# Mutations in a minibinder against a BsuPI domain protein

The starting design is a 76-residue, mostly helical minibinder that lays one short strand against a strand of its target, an intracellular proteinase inhibitor BsuPI domain-containing protein from Bacillaceae.

Target: MKKGSILLLACSLLLSGCGAKSDKEIKPTPSTKQTVGQINEIDVEKLLSTLEVTEANGLVKMKYSLRNDNKIPANFTFPSSQTVDFTIKDESGQVVYQSSREMVYAQVITNVAVPSGKTQVWEEQVNFVNKNLPYGNYVITANFVASKVNEKNLNGEIKPVTQTVTYQKLLQ

Starting design: PEEEIAAFAPLAKLRMPKSDFEALSPEDQEEMKRIMRTFAGMSPRAAYYYKKNRMGPRGKRLVRQLLRAQRRFFGQ

Modelled complex:
């Protein structure tokens, strides 16, 4: 399940734009100029999120991490005190847990700053035994619900992250 | 008081399990919503002193309920 690094490598290869500067077969693309957005603006592609999920004795722990690889702080704005919405689906695709369905949040705009080069972590846990969930495979999705980063409105550019977890009887 | 201040760390998450919230009276539900808005963005230290210096007995009781509900569901 460690496919995240492969995806990152593929993105890096595309961003490099090939080093061929020949005037014939490979046109020098101004790819370096394509990233000329203002240096002081957040590049959403440098906001790198991961999801770690563990299970022990029916207790499923979900850890969402967001690393800010920009050179400036990332100041996220949220419409409420909710920050990450975790969803757990069973093998049939039925939602068996969702943070937003289980909680009441403070109804004020909130902000979280992630300094340059730093990682912010958000965690929740769900007791599968207390929910009477059967053994099986589950799919967990973490959705980061910020509406803005700095002055930029977010409209889905920070994609949800998905992991699987197996809930099974303890080994003897 | 540093131990008492640390007990307010769960307020950084400012969420309450829906079952605990719905068990409150309608009047306490409204007050709880105000409490949660008031504590948004406060450090544990600021929250501790706000509770101690600015809240009456009802508000203090509701904050304790919020902290206990958070500890029970999130392990802190």
């Amino acid at each position: 399940m460690k496919k995240g690094s492969i995806l990152l490598l593929a993105c890096s290869l595309l961003l490099s734009g090939c080093g061929a500067k020949s005037d014939k077969e490979i046109k020098p693309t101004p790819s370096t100029k394509q990233t000329v957005g203002q240096i002081n603006e957040i590049d959403v592609e440098k906001l790198l999120s991961t999801l770690e999920v563990t299970e022990a004795n029916g207790l499923v722990k979900m850890k969402y991490s967001l690393r800010n690889d920009n050179k400036i702080p990332a100041n996220f704005t949220f419409p409420s005190s909710q920050t990450v919405d975790f969803t757990i689906k069973d093998e049939s695709g039925q939602v068996v847990y969702q943070s937003s369905r289980e909680m009441v949040y403070a109804q004020v705009i909130t902000n979280v700053a992630v300094p340059s080069g730093k990682t912010q972590v958000w965690e929740e846990q769900v007791n599968f035994v207390n929910k009477n969930l059967p053994y099986g495979n589950y799919v967990i999705t973490a959705n980061f619900v910020a509406s803005k980063v700095n002055e930029k409105n977010l409209n889905g550019e920070i994609k949800p992250v998905t992991q699987t977890v197996t809930y099974q009887k303890l080994l003897q | 008081p540093e131990e008492e201040i640390a007990a307010f760390a769960p307020l950084a998450k400012l969420r309450m399990p829906k079952s605990d919230f719905e068990a409150l009276s309608p009047e306490d539900q409204e007050e709880m919503k105000r409490i949660m808005r008031t504590f948004a963005g406060m450090s544990p230290r600021a929250a501790y002193y706000y509770k101690k210096n600015r809240m009456g007995p009802r508000g203090k009781r509701l904050v304790r309920q919020l902290l206990r509900a958070q500890r029970r569901f999130f392990g802190q």

All structures and binding changes here are computed, and none is confirmed by measurement.

Binder Leu14, Met16 and Lys18 pair their backbones with target Ala106, Val104 and Glu102, while binder Arg15 forms a salt bridge with target Glu124. From the binder's helices, Phe21, Met36, Arg37 and Phe74 cover the target between Met103 and Val108. Each step mutates the parent, the best design so far, and only improvements are carried forward.

## Step 1: G75I

With G75I present, the binder's predicted hold stays about the same. Gly75, in the terminal loop, grazes target Gln125. Ile75 hydrogen-bonds to it through the backbone, with no evident benefit.

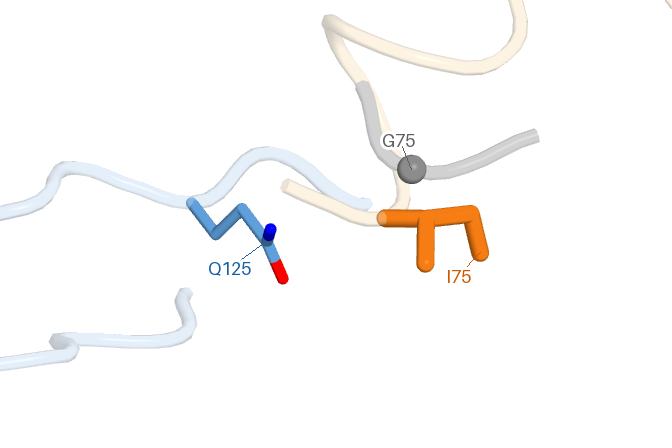
G75I beside target Gln125, with the old side chain gray, the new one orange and target residues blue. Each close-up shows one of several predicted models, with close polar atoms joined by dashes; the text follows the consensus of the predictions, so the two can differ.

## Step 2: K18M/R37Y

K18M/R37Y is evaluated for binding, and the prediction is unfavorable. In helix 2, Met18 keeps the backbone pairing with target Glu102 but loses lysine's hydrogen bond to the target Arg101 backbone. Tyr37 rests on target Val108 as arginine does. Either mutation could carry the cost.

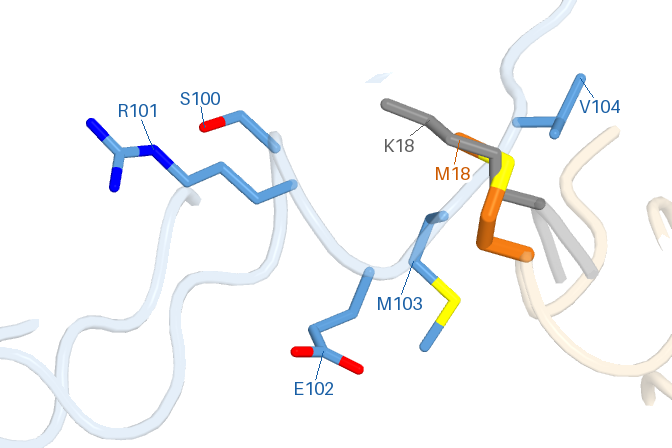
K18M with target Ser100 through Val104.

## Step 3: M16W/F73N

Placed in the parent, M16W/F73N seems unfavorable to modelled binding. Trp16 preserves the strand pairing with target Val104, and Asn73 gives up a faint contact with target Gln125. These small differences do not explain the decline.

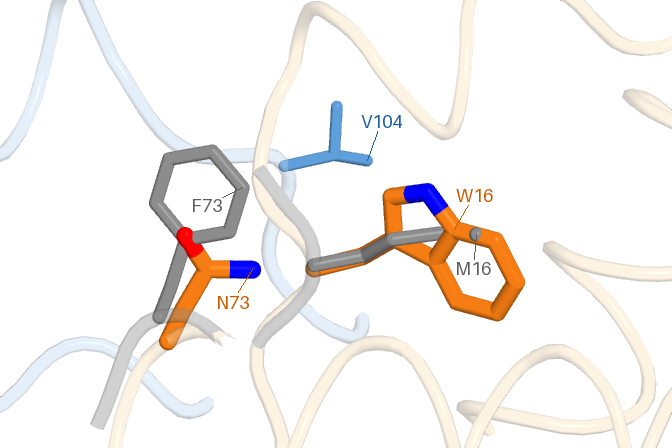
M16W/F73N near target Val104, with the old binder laid onto the new pose.

## Step 4: K13L

Compared with the parent, K13L produces tighter predicted binding and is carried forward. Lys13, in the loop before the strand, only brushes target Ser81, and Leu13 finds no lasting partner. Binder Leu14 now settles against Ser81, while binder Met36 leaves target Tyr105. The benefit may be indirect, through how the loop sits.

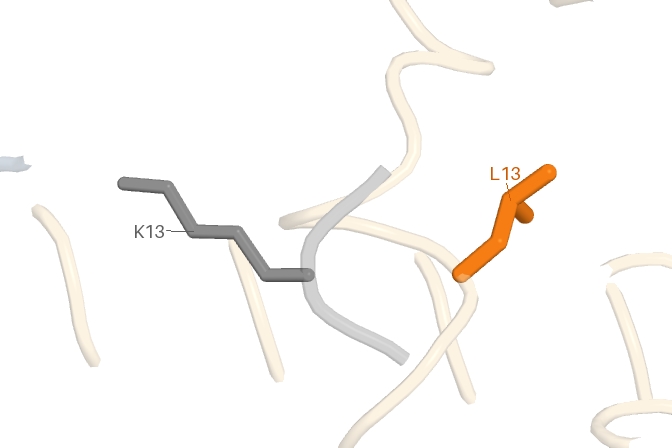
K13L, with the old binder laid onto the new pose and no target residue close enough to draw.

## Step 5: F21W/M36G

With F21W/M36G present, the hold is expected to loosen sharply. Trp21 still meets target Val104, but Gly36 loses methionine's contact with target Ala106, and the binder shifts. Glycine removes nonpolar surface and may destabilize helix 3, while the larger ring could add crowding.

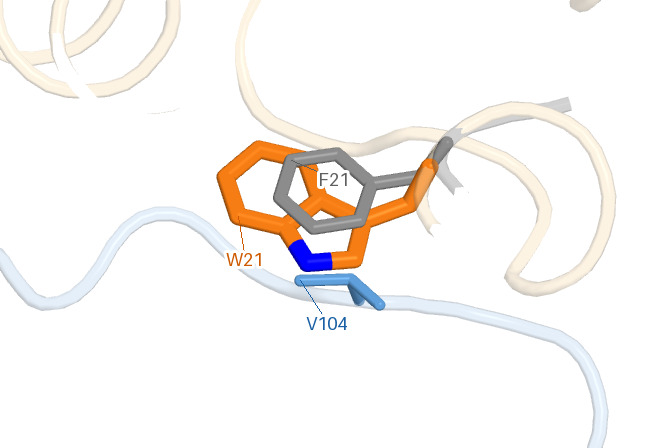
F21W against target Val104.

## Step 6: R15P/M36V

For R15P/M36V, the computed call is strongly unfavorable. In the parent, Arg15 lies against target Met103, Tyr105 and Glu124, and Met36 against target Ala106. The variant cannot be placed reliably, so its contacts are unknown. Proline lacks both the charge and a backbone NH, and plausibly distorts the strand, though Val36 may contribute.

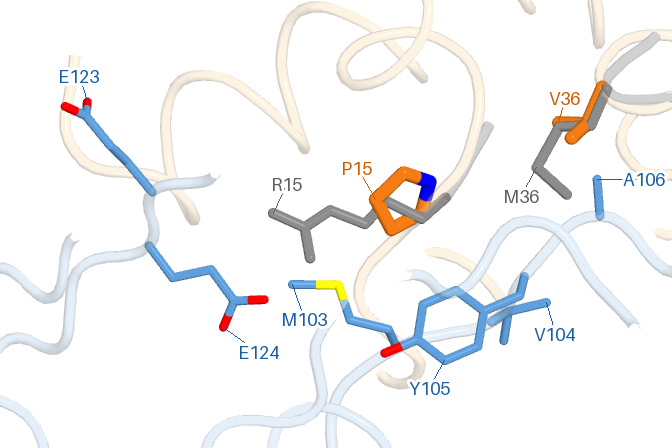
R15P/M36V laid onto the earlier pose, with target Met103 through Ala106, Glu123 and Glu124.

## Step 7: F21S/R37L

In the parent, F21S/R37L appears very unfavorable to predicted binding. Leu37 keeps the contact with target Val108, but Ser21 hardly reaches target Val104, which phenylalanine covers. Losing that nonpolar cover is the likelier cause, and added packing by binder Lys18 does not compensate.

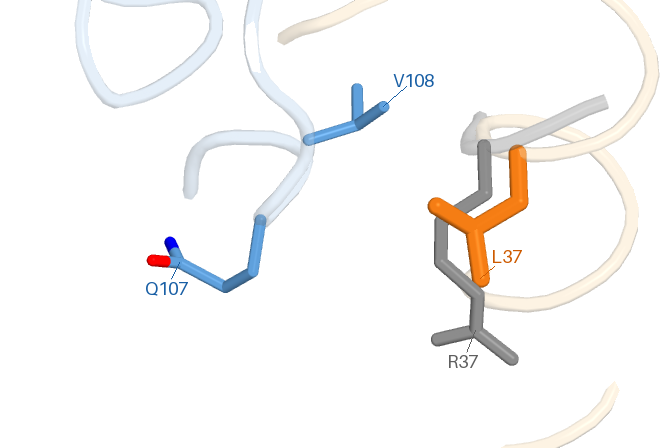
R37L with target Gln107 and Val108.

## Step 8: L11Y/P17F

Relative to the parent, L11Y/P17F gives much looser modelled binding. In helix 1, Tyr11 reaches target Trp122, where leucine has no stable contact. In the strand, Phe17 keeps proline's contact with target Met103 and adds Glu102. The interface gains contacts, so they leave the loss unexplained.

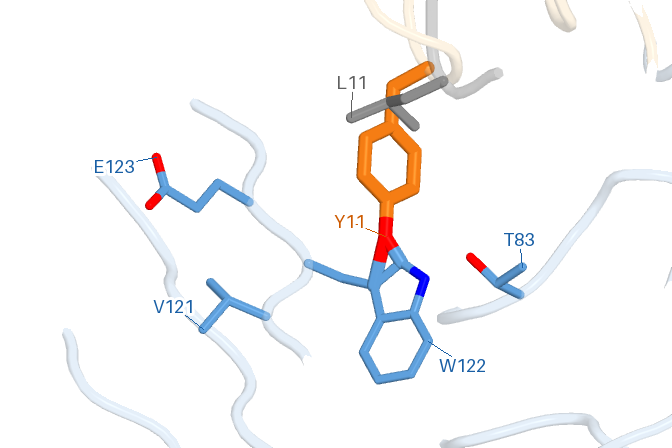
L11Y with target Thr83, Val121, Trp122 and Glu123.

## Step 9: F73Q/F74R

With F73Q/F74R in place, the predicted hold changes little. In helix 5, Gln73 keeps target Met103 but loses Tyr97. Arg74 gives up packing on target Glu124 and a backbone hydrogen bond to target Gln125. Both rings seem dispensable.

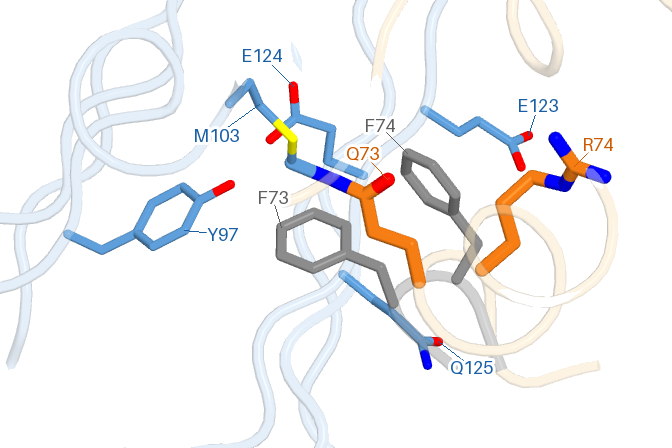
F73Q/F74R with target Tyr97, Met103 and Glu123 through Gln125.

## Step 10: F73Y

F73Y is evaluated alone, and the prediction is neutral. Tyr73 stays on target Met103 and leaves Tyr97, again suggesting that the latter contact adds little.

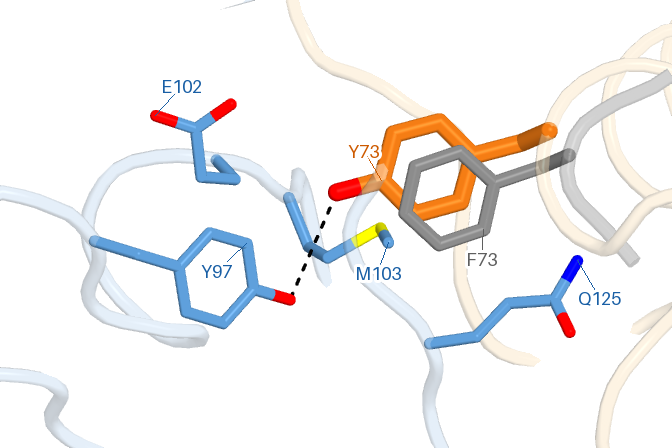
F73Y near target Tyr97, Glu102, Met103 and Gln125, with the old binder laid onto the new pose.

## Step 11: A40L

Placed in the parent, A40L seems highly unfavorable to computed binding. Ala40 sits in a loop, just within reach of target Val108 and Thr110, and leucine presses against both. Although nonpolar chemistry suits valine, the space may only accommodate a small side chain.

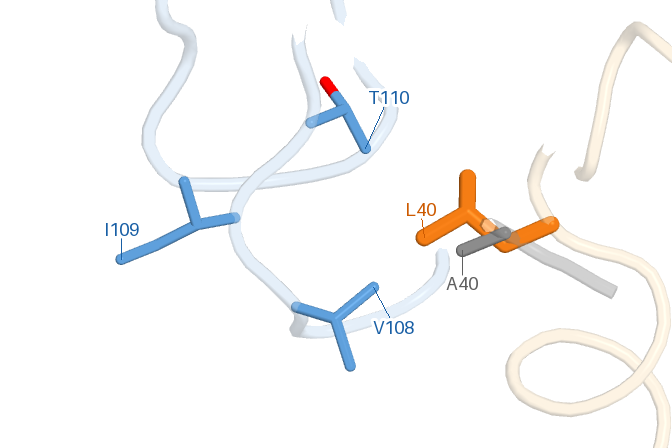
A40L with target Val108, Ile109 and Thr110.

## Step 12: M16W/F73L

Against the parent, M16W/F73L produces far looser predicted binding. Trp16 retains the pairing with target Val104, but neighboring binder Pro17 loses target Met103. Leu73 trades target Tyr97 for a backbone bond with Gln125. Since position 73 tolerates other changes and both Trp16 variants decline, suspicion falls on tryptophan's bulk.

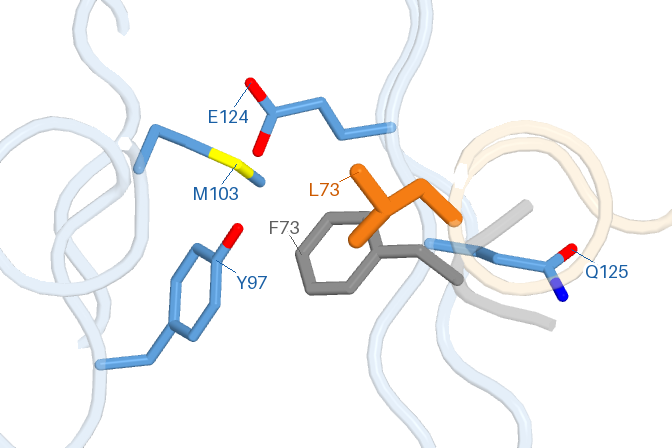
F73L with target Tyr97, Met103, Glu124 and Gln125.

## Step 13: L14P/F73A

With L14P/F73A present, the hold is predicted to tighten greatly, and this variant becomes the parent. Pro14 keeps the backbone hydrogen bond to target Ser81 and rests against target Ala106 instead of pairing with it. Ala73 exchanges the ring's contacts for a backbone bond with target Gln125.

Binder Leu13 now reaches target Ser81, Thr83 and Thr110. Proline restricts the backbone and may hold the loop in a shape that seats this leucine, although neither mutation is tested alone.

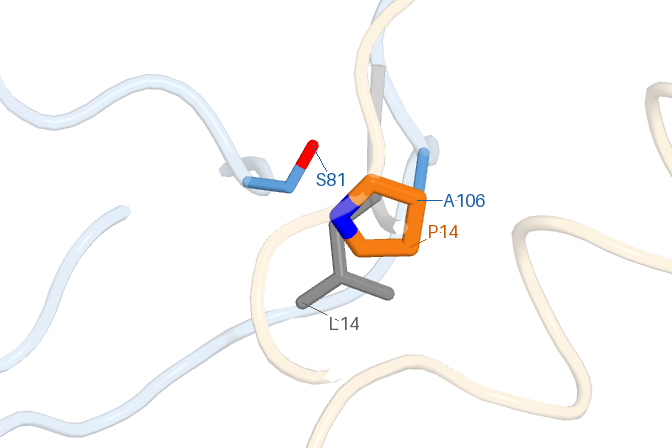
L14P with target Ser81 and Ala106.

## Step 14: R37K/A73L

For R37K/A73L, the computed call is neutral. Lys37 keeps target Val108 and adds Gln107. Leu73 adds target Met103 while retaining the Gln125 backbone bond. Extra contact here brings no clear gain, and the parent stays.

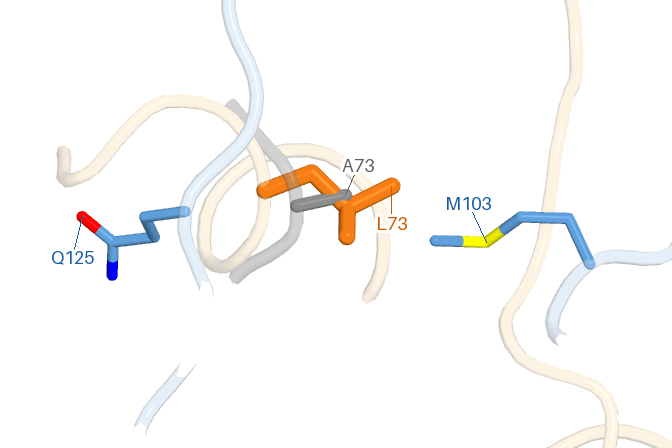
A73L with target Met103 and Gln125.

## Step 15: L13I

In the parent, L13I appears unfavorable to predicted binding. Leu13 spans target Ser81, Thr83, Thr110 and Val112, whereas Ile13 keeps only Ser81. The two are equally large, so shape probably matters: isoleucine branches nearer the backbone and seems to fit this patch less well.

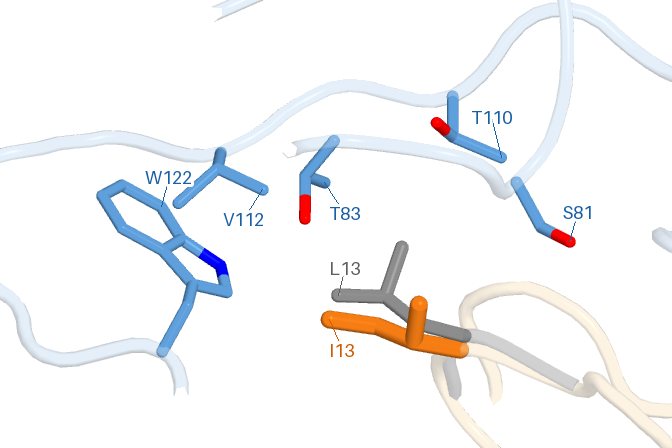
L13I with target Ser81, Thr83, Thr110, Val112 and Trp122.

## Step 16: R15K/F74A

Compared with the parent, R15K/F74A yields tighter modelled binding and is carried forward. Lys15 keeps the salt bridge to target Glu124 and the contact with Tyr105, gains Met103, and loses a hydrogen bond to the Glu123 backbone. Position 74 only skims the target before and after, and binder Arg72 loses its backbone bond to target Gln125. Lysine may fit this mixed nonpolar and acidic surface better, but removing the ring could also help.

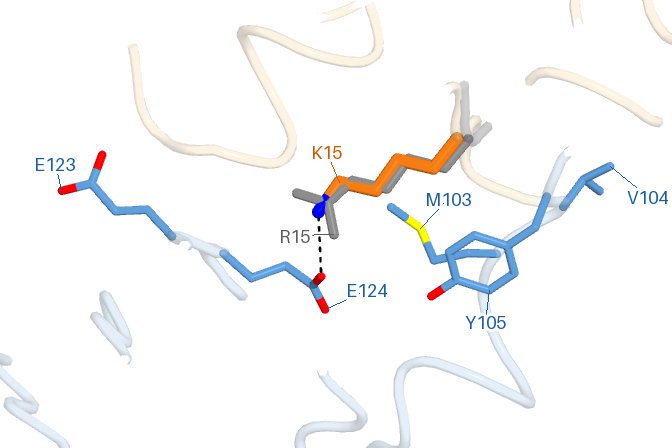
R15K with target Met103 through Tyr105, Glu123 and Glu124.

## Step 17: K18G/R37V

With K18G/R37V present, the hold is expected to stay about level. Gly18 loses all of lysine's side-chain contacts but still pairs with the target Glu102 backbone, and Val37 stays on target Val108. The backbone may be what counts at position 18, which weakens the case for blaming step 2 on the lost hydrogen bond.

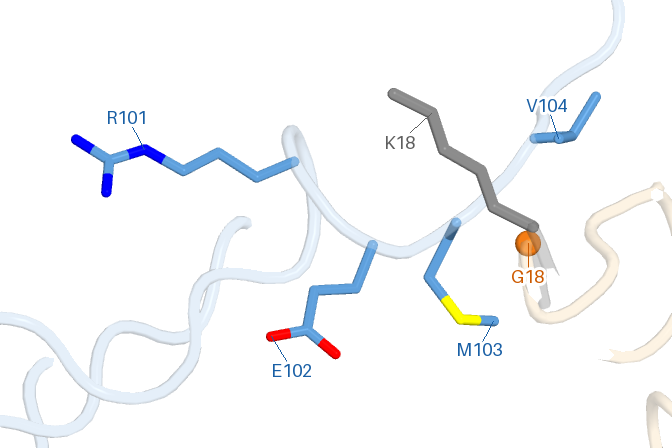
K18G with target Arg101 through Val104.

## Step 18: P14Y/K15Y

P14Y/K15Y is evaluated, and the prediction is strongly unfavorable. Tyr14 restores backbone pairing with target Ala106, but binder Leu13 slips off target Thr110. Tyr15 covers target Met103 and Tyr105 without the Glu124 salt bridge. Lost charge and a freer loop are both plausible causes.

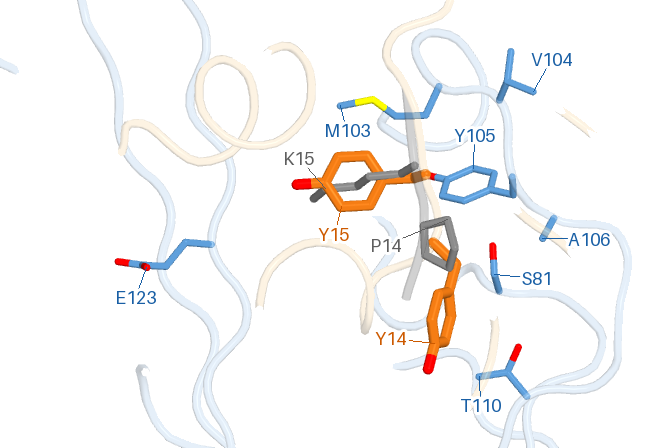
P14Y/K15Y near target Ser81, Met103 through Ala106 and Thr110, with the old binder laid onto the new pose.

## The design with K13L/L14P/R15K/F73A/F74A

The best design comes from step 16. It ranks far above the start in predicted binding, and its interface is modelled with confidence.

Final design: PEEEIAAFAPLALPKMPKSDFEALSPEDQEEMKRIMRTFAGMSPRAAYYYKKNRMGPRGKRLVRQLLRAQRRAAGQ

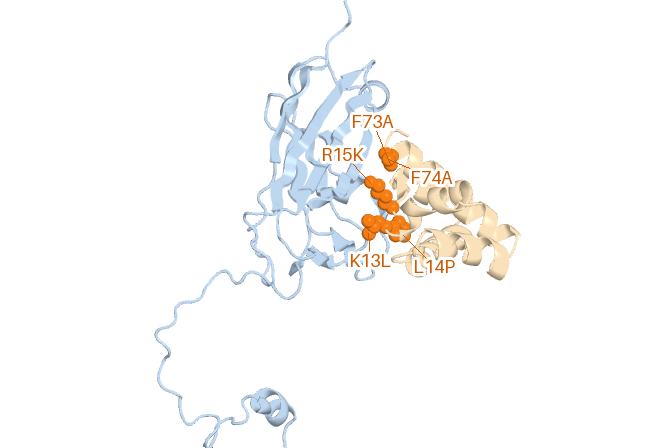
The final complex, with the target pale blue, the binder pale orange and side chains that differ from the start as orange spheres.

## What this target wants

The predictions favor a binder whose backbone pairs with target Glu102 and Val104 through positions 18 and 16. Just before that strand, they favor leucine at 13, spread over target Ser81, Thr83, Thr110 and Val112, with proline at 14. Position 15 suits a long, positive side chain that crosses target Tyr105 to reach Glu124. Phe21 and Met36 supply nonpolar cover for target Val104 through Ala106, though the evidence for 14, 15, 21 and 36 comes from paired mutations.

Positions 37, 73 and 74 accept several chemistries. The predictions argue against isoleucine at 13 and leucine at 40 and, less directly, against proline at 15, large aromatics at 11 and 14 through 17, and small side chains at 21 or 36. Added contacts alone are a poor guide to predicted binding on this surface.